A tyrosine in a loop lay at the centre of the site on this glutaredoxin domain-containing protein from Bacillaceae, facing both chains of an antibody Fv. All structures and binding effects described here were computed, and none was measured.

Target sequence: MDKEILVYSSNNCSFCAKLKSWLDENNIPYINRDIDVPEIQKEFEKFNIYGIPVIFITDKNTKKTTRIVGFQPDAIKQVLEL

Starting Fv, numbered sequentially along each chain: VH: QVQLVESGGGVVQPGRSLRLSCAASGFTFSKDAMHWVRQTPDRGLEWVAIIYDDGINKFYADSVKGRFTISRDNYKNTLYLQMNSLRAEDTAVYFCARDVTDYEPGTLHLYWGQGTLVTVSS VL: DIQMTQSPSTLSASVGDRVTITCRASQSIFSYLAWYQQKPGKAPKLLIYKASNLHTGVPSRFSGSGSGTEFTLTISGLQPDDFVTYYCLQYLQGFTFGQGTKVEIK

Predicted starting complex, target first:
Amino acid sequence: MDKEILVYSSNNCSFCAKLKSWLDENNIPYINRDIDVPEIQKEFEKFNIYGIPVIFITDKNTKKTTRIVGFQPDAIKQVLEL
Amino acid sequence: QVQLVESGGGVVQPGRSLRLSCAASGFTFSKDAMHWVRQTPDRGLEWVAIIYDDGINKFYADSVKGRFTISRDNYKNTLYLQMNSLRAEDTAVYFCARDVTDYEPGTLHLYWGQGTLVTVSS
Amino acid sequence: DIQMTQSPSTLSASVGDRVTITCRASQSIFSYLAWYQQKPGKAPKLLIYKASNLHTGVPSRFSGSGSGTEFTLTISGLQPDDFVTYYCLQYLQGFTFGQGTKVEIK
Repeated sequence: MDKEILVYSSNNCSFCAKLKSWLDENNIPYINRDIDVPEIQKEFEKFNIYGIPVIFITDKNTKKTTRIVGFQPDAIKQVLEL
Repeated sequence: QVQLVESGGGVVQPGRSLRLSCAASGFTFSKDAMHWVRQTPDRGLEWVAIIYDDGINKFYADSVKGRFTISRDNYKNTLYLQMNSLRAEDTAVYFCARDVTDYEPGTLHLYWGQGTLVTVSS
Repeated sequence: DIQMTQSPSTLSASVGDRVTITCRASQSIFSYLAWYQQKPGKAPKLLIYKASNLHTGVPSRFSGSGSGTEFTLTISGLQPDDFVTYYCLQYLQGFTFGQGTKVEIK
């Protein structure tokens, strides 16, 4: 099933590095949005979430988006049906 | 009028359990993240946990992880904190707090309840 | 967890003095730092968010500065009501309060 994965992260965040390594190890493609960049930081603030990384998984067929906060590989596996 | 009323505090022995409740009114409870924060005279303020509006995304301070569980019932407008394996260092006034979203993004504005005292002693 | 180190723990001053309180984060929190004031027996009150933005209704004698790992709260011209406790709070990753600074009258 086709899913789009959007990740908000920072380069100096250890959980962000763990998440990206885990996604790479499992051959899961994702779009990274770097909150070190001011425009991305303002975009991220609109979600009112107090934690990074944040993952949005959108099903391309249904257009439903699931929000996962932090490094939660079991939750990601469930949404991706792995 | 926004109101947050904590209850369930009391005196308990170490190793025991206690459940705190926070009754919310005057706002759309189901749309806001909710927090537990505790305070002691010698250690000051300590954040304990957050639960987001979805009831699924939850995070805990390291000092309580594995022992405390935050939950919410959006139909009853009630926030809970289940505290297991209580220790003397868990003695504190426990506040629930509403994460107010009526302000510009990036504002951390908490609306606090009155607090409930938990005393863990032999 | 991100550690917050707040100093000093206690500060003695007189009405009219200028004082500074500092917080240091164990890793960069960008500008996601708030300052709270707490009077005895009361809930904490927001003073400053995002390191330097004054919350609505807070007197202009309060100011904040810093980014990354080093932050300061400055009170210019202490008033009688300011002799209370102040906390910094990081809110990039969860929440971590500093240990608090009690401002006492000399």

That residue, target Tyr50, met heavy-chain Asp99 and Leu108 and light-chain Tyr91 and Phe95. Nearby, heavy-chain Asp53 and Asp54 paired with target Arg67, while light-chain Tyr32 and Lys50 engaged Glu45 on a target helix. Each candidate was made from, and compared with, the best design so far, called the reference.

## Candidate 1

When heavy-chain p.Asp53Met and light-chain p.Gln93Trp were introduced, predicted binding was greatly weakened. In CDR-H2, Asp53 had formed a salt bridge with target Arg67, which neutral methionine cannot do. In CDR-L3, Gln93 had rested on target Gly51 and Ile52, hydrogen-bonding to the latter's backbone. No reliable complex emerged, and either lost charge or added bulk could have been responsible.

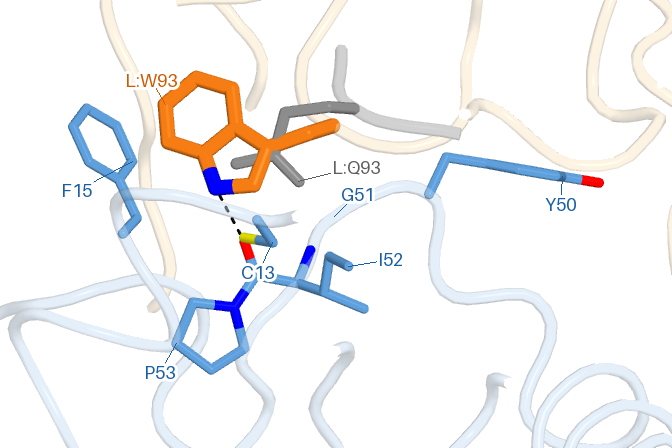
Light-chain p.Gln93Trp is shown with the old side chain gray, the new one orange, and target residues, including Tyr50, Gly51 and Ile52, blue. The close-ups each come from a single predicted structure, whose polar contacts are dashed; some don't hold up in repeat predictions, and the text doesn't count them.

## Candidate 2

The variant carrying heavy-chain p.Gly106Lys and light-chain p.Tyr91Phe was predicted to bind about as tightly as the reference. Gly106, in CDR-H3, had only grazed the target. Lysine lay against target Phe44 and Glu45 and made hydrogen bonds with Phe47, Asn48 and Ile49, while Phe91 retained the contact with Tyr50. However, light-chain Gln93 let go of target Ile52, so gains and losses may have cancelled.

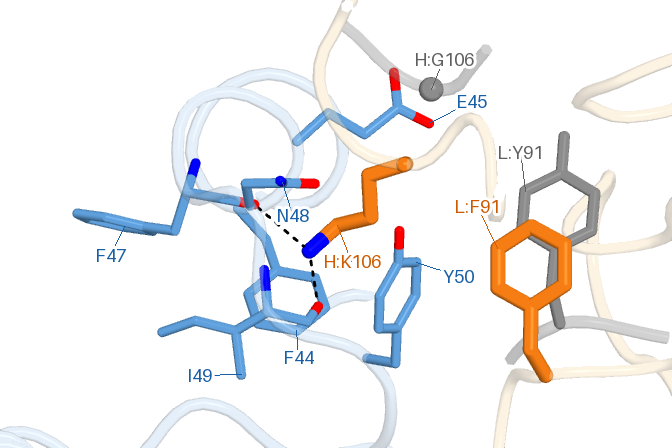
Heavy-chain p.Gly106Lys and light-chain p.Tyr91Phe appear with target Phe44, Glu45 and Phe47 through Tyr50.

## Candidate 3

The computed effect of heavy-chain p.Asp53Arg with light-chain p.Ser28Trp was severely detrimental. Ser28, in CDR-L1, had made no lasting target contact, whereas the arginine put a positive charge where Asp53 had paired with target Arg67. Repulsion was plausible, but the model found no convincing pose, and the tryptophan could not be excluded.

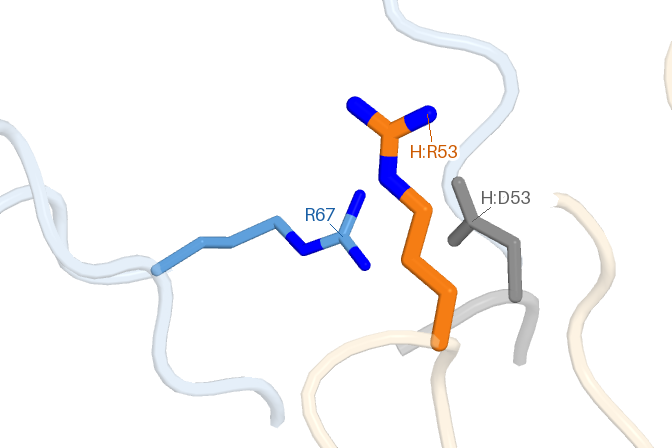
Heavy-chain p.Asp53Arg is shown beside target Arg67.

## Candidate 4

With light-chain p.Tyr91Phe alone, the modelled interaction was essentially undisturbed. This CDR-L3 ring lay against target Tyr50 with or without its hydroxyl, suggesting that the hydroxyl contributed little. The reference was kept.

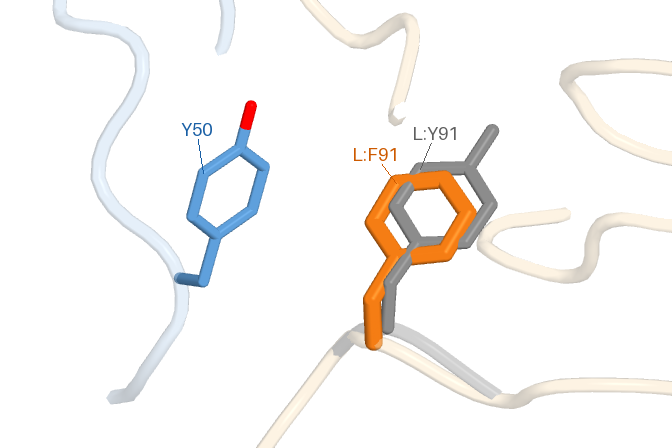
Light-chain p.Tyr91Phe is shown with target Tyr50.

## Candidate 5

With heavy-chain p.Tyr52Arg and p.Gly106Asp, the predicted association deteriorated sharply. Tyr52, in CDR-H2, had covered target Ile49 and hydrogen-bonded to the Tyr50 backbone. Arginine traded that ring for a positive charge near target Arg67, while aspartate brought a negative charge near target Glu45. Both were plausible liabilities, but no dependable structure was obtained.

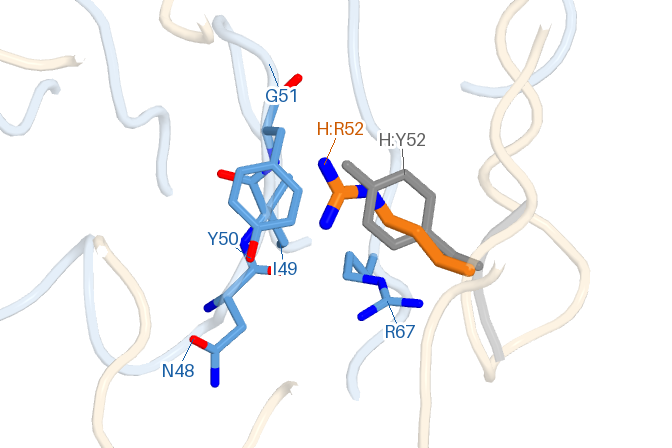
Heavy-chain p.Tyr52Arg, laid onto the earlier design's pose, appears with target Ile49, Tyr50 and Arg67.

## Candidate 6

Following heavy-chain p.Pro105Arg and light-chain p.Tyr91Phe, the Fv was expected to bind far less tightly. Pro105, in CDR-H3, had sat against target Glu45 and Lys46, and the variant could not be placed with confidence. Since Phe91 alone had been neutral, suspicion fell on the arginine, which may have loosened a loop that proline had stiffened.

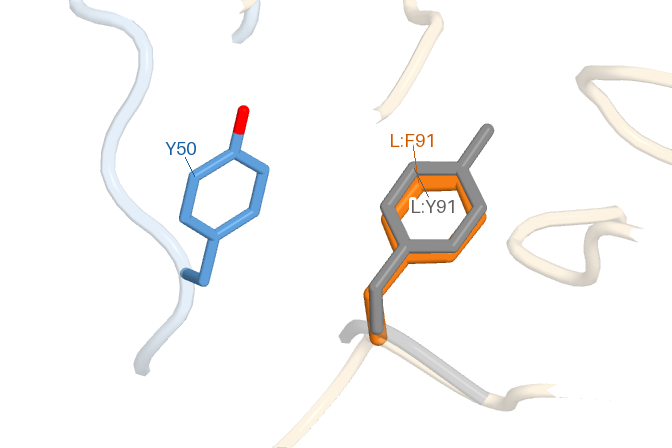
Light-chain p.Tyr91Phe, laid onto the earlier design's pose, appears with target Tyr50.

## Candidate 7

When light-chain p.Tyr91Phe and p.Leu92Phe were introduced, predicted binding improved. Leu92, in CDR-L3, had contributed a backbone hydrogen bond to target Gly51. Phenylalanine preserved it and also reached target Ile35 and Ile52, a nonpolar pair well suited to an aromatic ring. Phe91 still met Tyr50 and had been neutral alone, so the gain probably came from Phe92. Both replacements entered the reference.

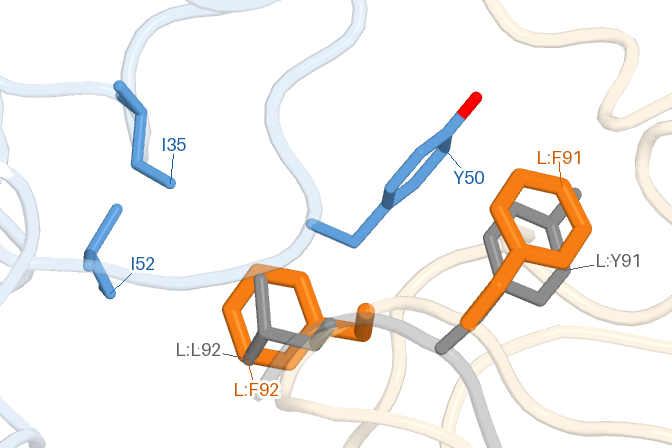
Light-chain p.Leu92Phe and p.Tyr91Phe appear with target Ile35, Tyr50 and Ile52.

## Candidate 8

The variant with heavy-chain p.Tyr52Met and p.Gly106Tyr was predicted to bind less tightly than the reference. Methionine still touched target Ile49 but lost both the packing and the hydrogen bond with Tyr50. Tyr106 spread across target Phe44, Glu45, Ile49 and Tyr50, where glycine had offered almost nothing. Those additions may have failed to repay the loss at position 52, although neither replacement was tested separately.

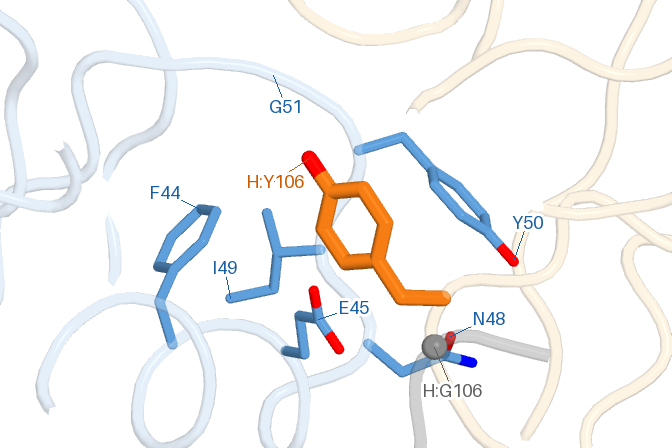
Heavy-chain p.Gly106Tyr is shown with target Phe44, Glu45, Ile49 and Tyr50.

## Candidate 9

The predicted effect of heavy-chain p.Tyr52Pro with p.Phe59Tyr was strongly detrimental. Proline could not reproduce the reach of Tyr52 to target Ile49 and Tyr50, and might have distorted CDR-H2. Phe59, in the same loop, had lain on target Val69 and acquired only a hydroxyl. Proline seemed the likelier cause, though no trustworthy pose was available.

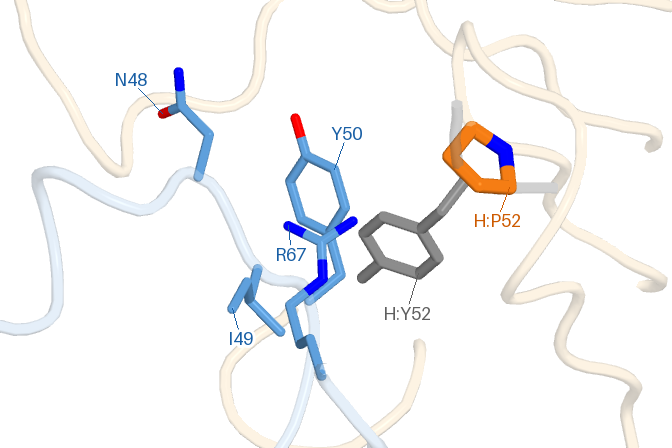
Heavy-chain p.Tyr52Pro is shown with target Ile49, Tyr50 and Arg67.

## Candidate 10

Owing to heavy-chain p.Asp53Ile and light-chain p.Phe30Trp, the modelled interaction was badly undermined. Isoleucine removed a charged partner of target Arg67, and tryptophan enlarged a CDR-L1 ring that had leaned on target Gln41. As with the earlier candidates lacking an acid at position 53, no credible complex formed, although each also carried a new tryptophan.

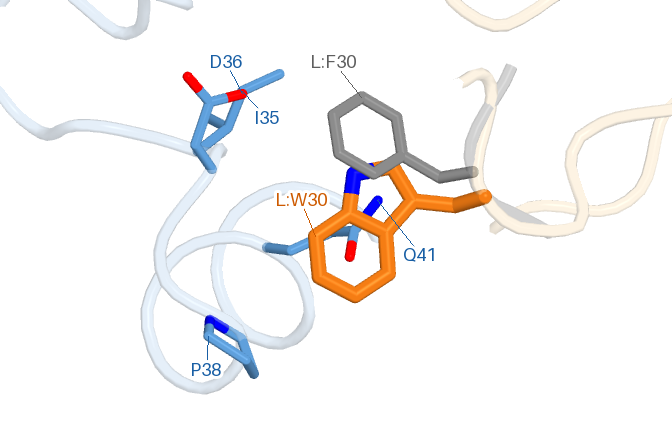
Light-chain p.Phe30Trp appears with target Ile35, Asp36, Pro38 and Gln41.

## Candidate 11

With heavy-chain p.Leu108Ile and light-chain p.Phe95Leu, the predicted association improved. These CDR-H3 and CDR-L3 positions both bordered target Tyr50, before and after. Heavy-chain His35 now joined them, while heavy-chain Tyr52 ceased to pack on that residue but kept its hydrogen bond. The reshaped nonpolar lining may have seated the target ring better. Neither replacement could be credited alone, and both were carried forward.

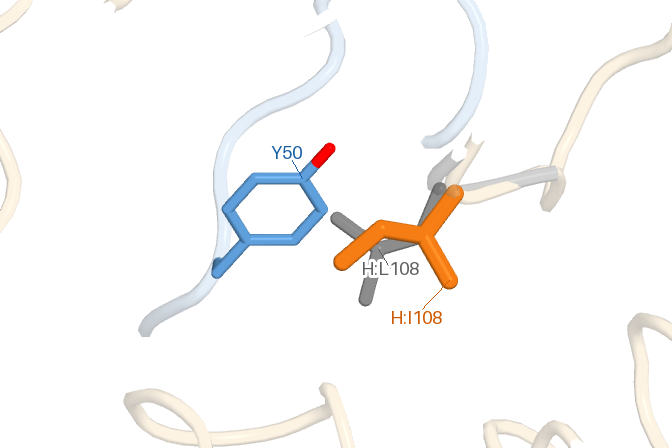
Heavy-chain p.Leu108Ile is shown beside target Tyr50.

## Candidate 12

Following heavy-chain p.Tyr52Phe, the Fv was expected to bind much less tightly. The ring still covered target Ile49 and now touched Arg67, but the hydrogen bond to the Tyr50 backbone disappeared with the hydroxyl. That bond appeared to matter greatly, consistent with the setbacks that accompanied arginine, methionine and proline here. The same chemical change had been harmless at light-chain position 91, where the hydroxyl had no target partner.

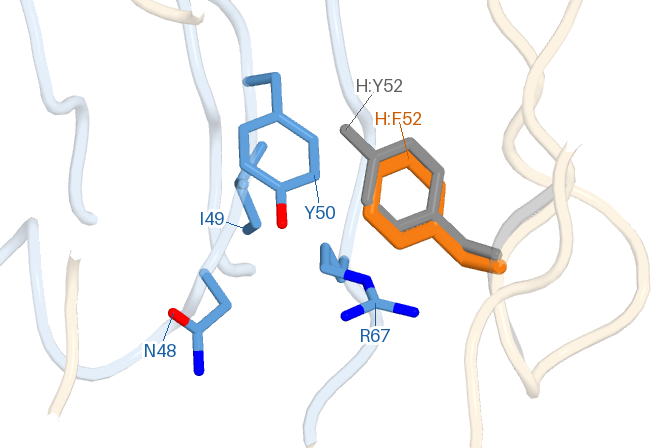
Heavy-chain p.Tyr52Phe appears with target Asn48, Ile49, Tyr50 and Arg67.

## Candidate 13

When heavy-chain p.Gly106Lys was introduced alone, predicted binding improved. Where glycine had merely brushed target Glu45, lysine packed against Glu45 and Tyr50, hydrogen-bonded to the Ile49 backbone, and used its own backbone to bond with Asn48. Heavy-chain Asp99 and Thr101 also engaged target Asn48. The lysine formed no salt bridge, so its length and hydrogen bonding were the likelier assets.

In candidate 2 it had brought no net gain, perhaps because in that background it missed target Tyr50 and light-chain Gln93 lost its hold on target Ile52. This time it was retained in the reference.

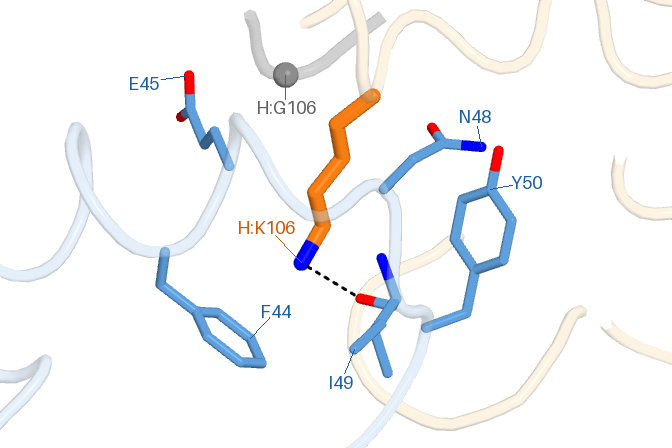
Heavy-chain p.Gly106Lys is shown with target Glu45, Asn48, Ile49 and Tyr50.

## Candidate 14

The variant bearing heavy-chain p.Asp53Glu and p.Ile108Tyr was predicted to bind far less tightly than the reference. Glutamate maintained the salt bridge with target Arg67. Tyr108 kept the Tyr50 contact and added packing and a hydrogen bond at target Glu45, while heavy-chain Lys106 came away from Tyr50. Crowding by the ring or strain from the longer acid was possible, but the contacts did not explain so large a decline.

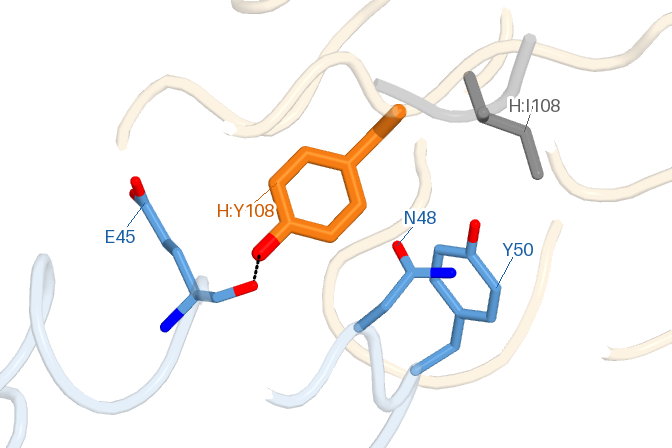
Heavy-chain p.Ile108Tyr appears with target Glu45, Asn48 and Tyr50.

## Candidate 15

The computed effect of heavy-chain p.Asp54Gln was markedly detrimental. Asp54 had supplied the second CDR-H2 salt bridge to target Arg67, whereas uncharged glutamine found no stable partner. The Fv shifted, and heavy-chain Thr101 and Pro105 lost contact with target Asn48 and Glu45, respectively. The charge pair thus seemed to help position the wider interface.

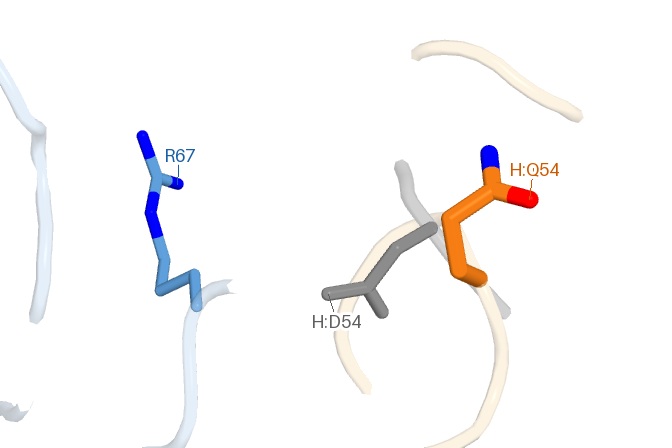
Heavy-chain p.Asp54Gln is shown beside target Arg67.

## Candidate 16

Owing to heavy-chain p.Pro105Gly and light-chain p.Phe30Arg, the predicted interaction was weakened. Glycine only skimmed target Glu45 and Lys46, where proline had packed. Arg30 replaced a marginal contact with a salt bridge to target Asp36 and a hydrogen bond to the Ile35 backbone, but light-chain Phe92 lost target Ile35 and Ile52. The new polar bonds apparently did not offset the lost packing, though the two replacements could not be disentangled.

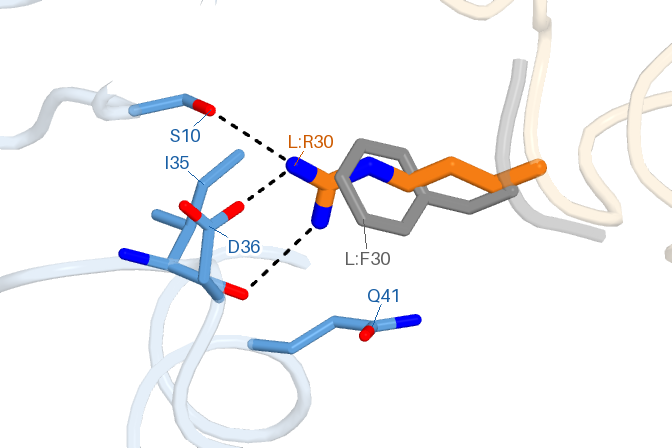
Light-chain p.Phe30Arg appears with target Ser10, Ile35, Asp36 and Gln41.

## The resulting design

Candidate 13 was the best overall, with a confidently modelled interface and far better predicted binding than the starting Fv. It carried heavy-chain p.Gly106Lys and p.Leu108Ile and light-chain p.Tyr91Phe, p.Leu92Phe and p.Phe95Leu.

Final sequence: VH: QVQLVESGGGVVQPGRSLRLSCAASGFTFSKDAMHWVRQTPDRGLEWVAIIYDDGINKFYADSVKGRFTISRDNYKNTLYLQMNSLRAEDTAVYFCARDVTDYEPKTIHLYWGQGTLVTVSS VL: DIQMTQSPSTLSASVGDRVTITCRASQSIFSYLAWYQQKPGKAPKLLIYKASNLHTGVPSRFSGSGSGTEFTLTISGLQPDDFVTYYCLQFFQGLTFGQGTKVEIK

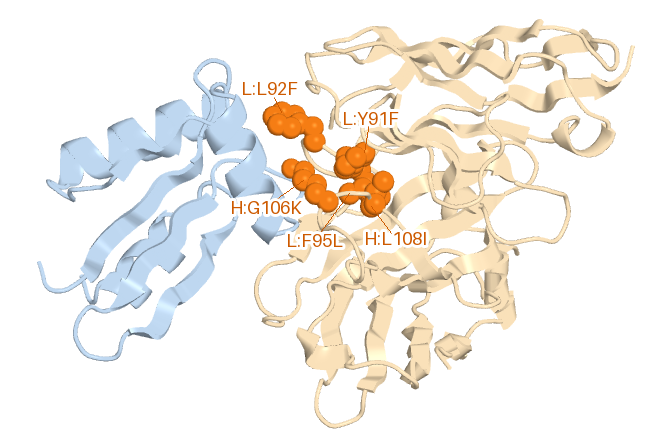
The whole final complex is shown with the target pale blue, the binder pale orange and the side chains that differ from the start as orange spheres.

The predictions favored enclosing target Tyr50 with heavy-chain Ile108 and light-chain Leu95 and an aromatic ring at light-chain 91, while heavy-chain Tyr52 hydrogen-bonded to its backbone. Heavy-chain Lys106 completed this arrangement along the target's Asn48–Tyr50 loop, and light-chain Phe92 covered target Ile35 and Ile52. Target Arg67 was best served by aspartates at heavy-chain 53 and 54, although only 54 was tested alone.

The clearest changes to avoid were removing the hydroxyl of heavy-chain Tyr52 or the charge of Asp54. Paired replacements also argued, less firmly, against altering heavy-chain Asp53 or Pro105, placing a large ring at heavy-chain 108, or trading established packing for a peripheral salt bridge.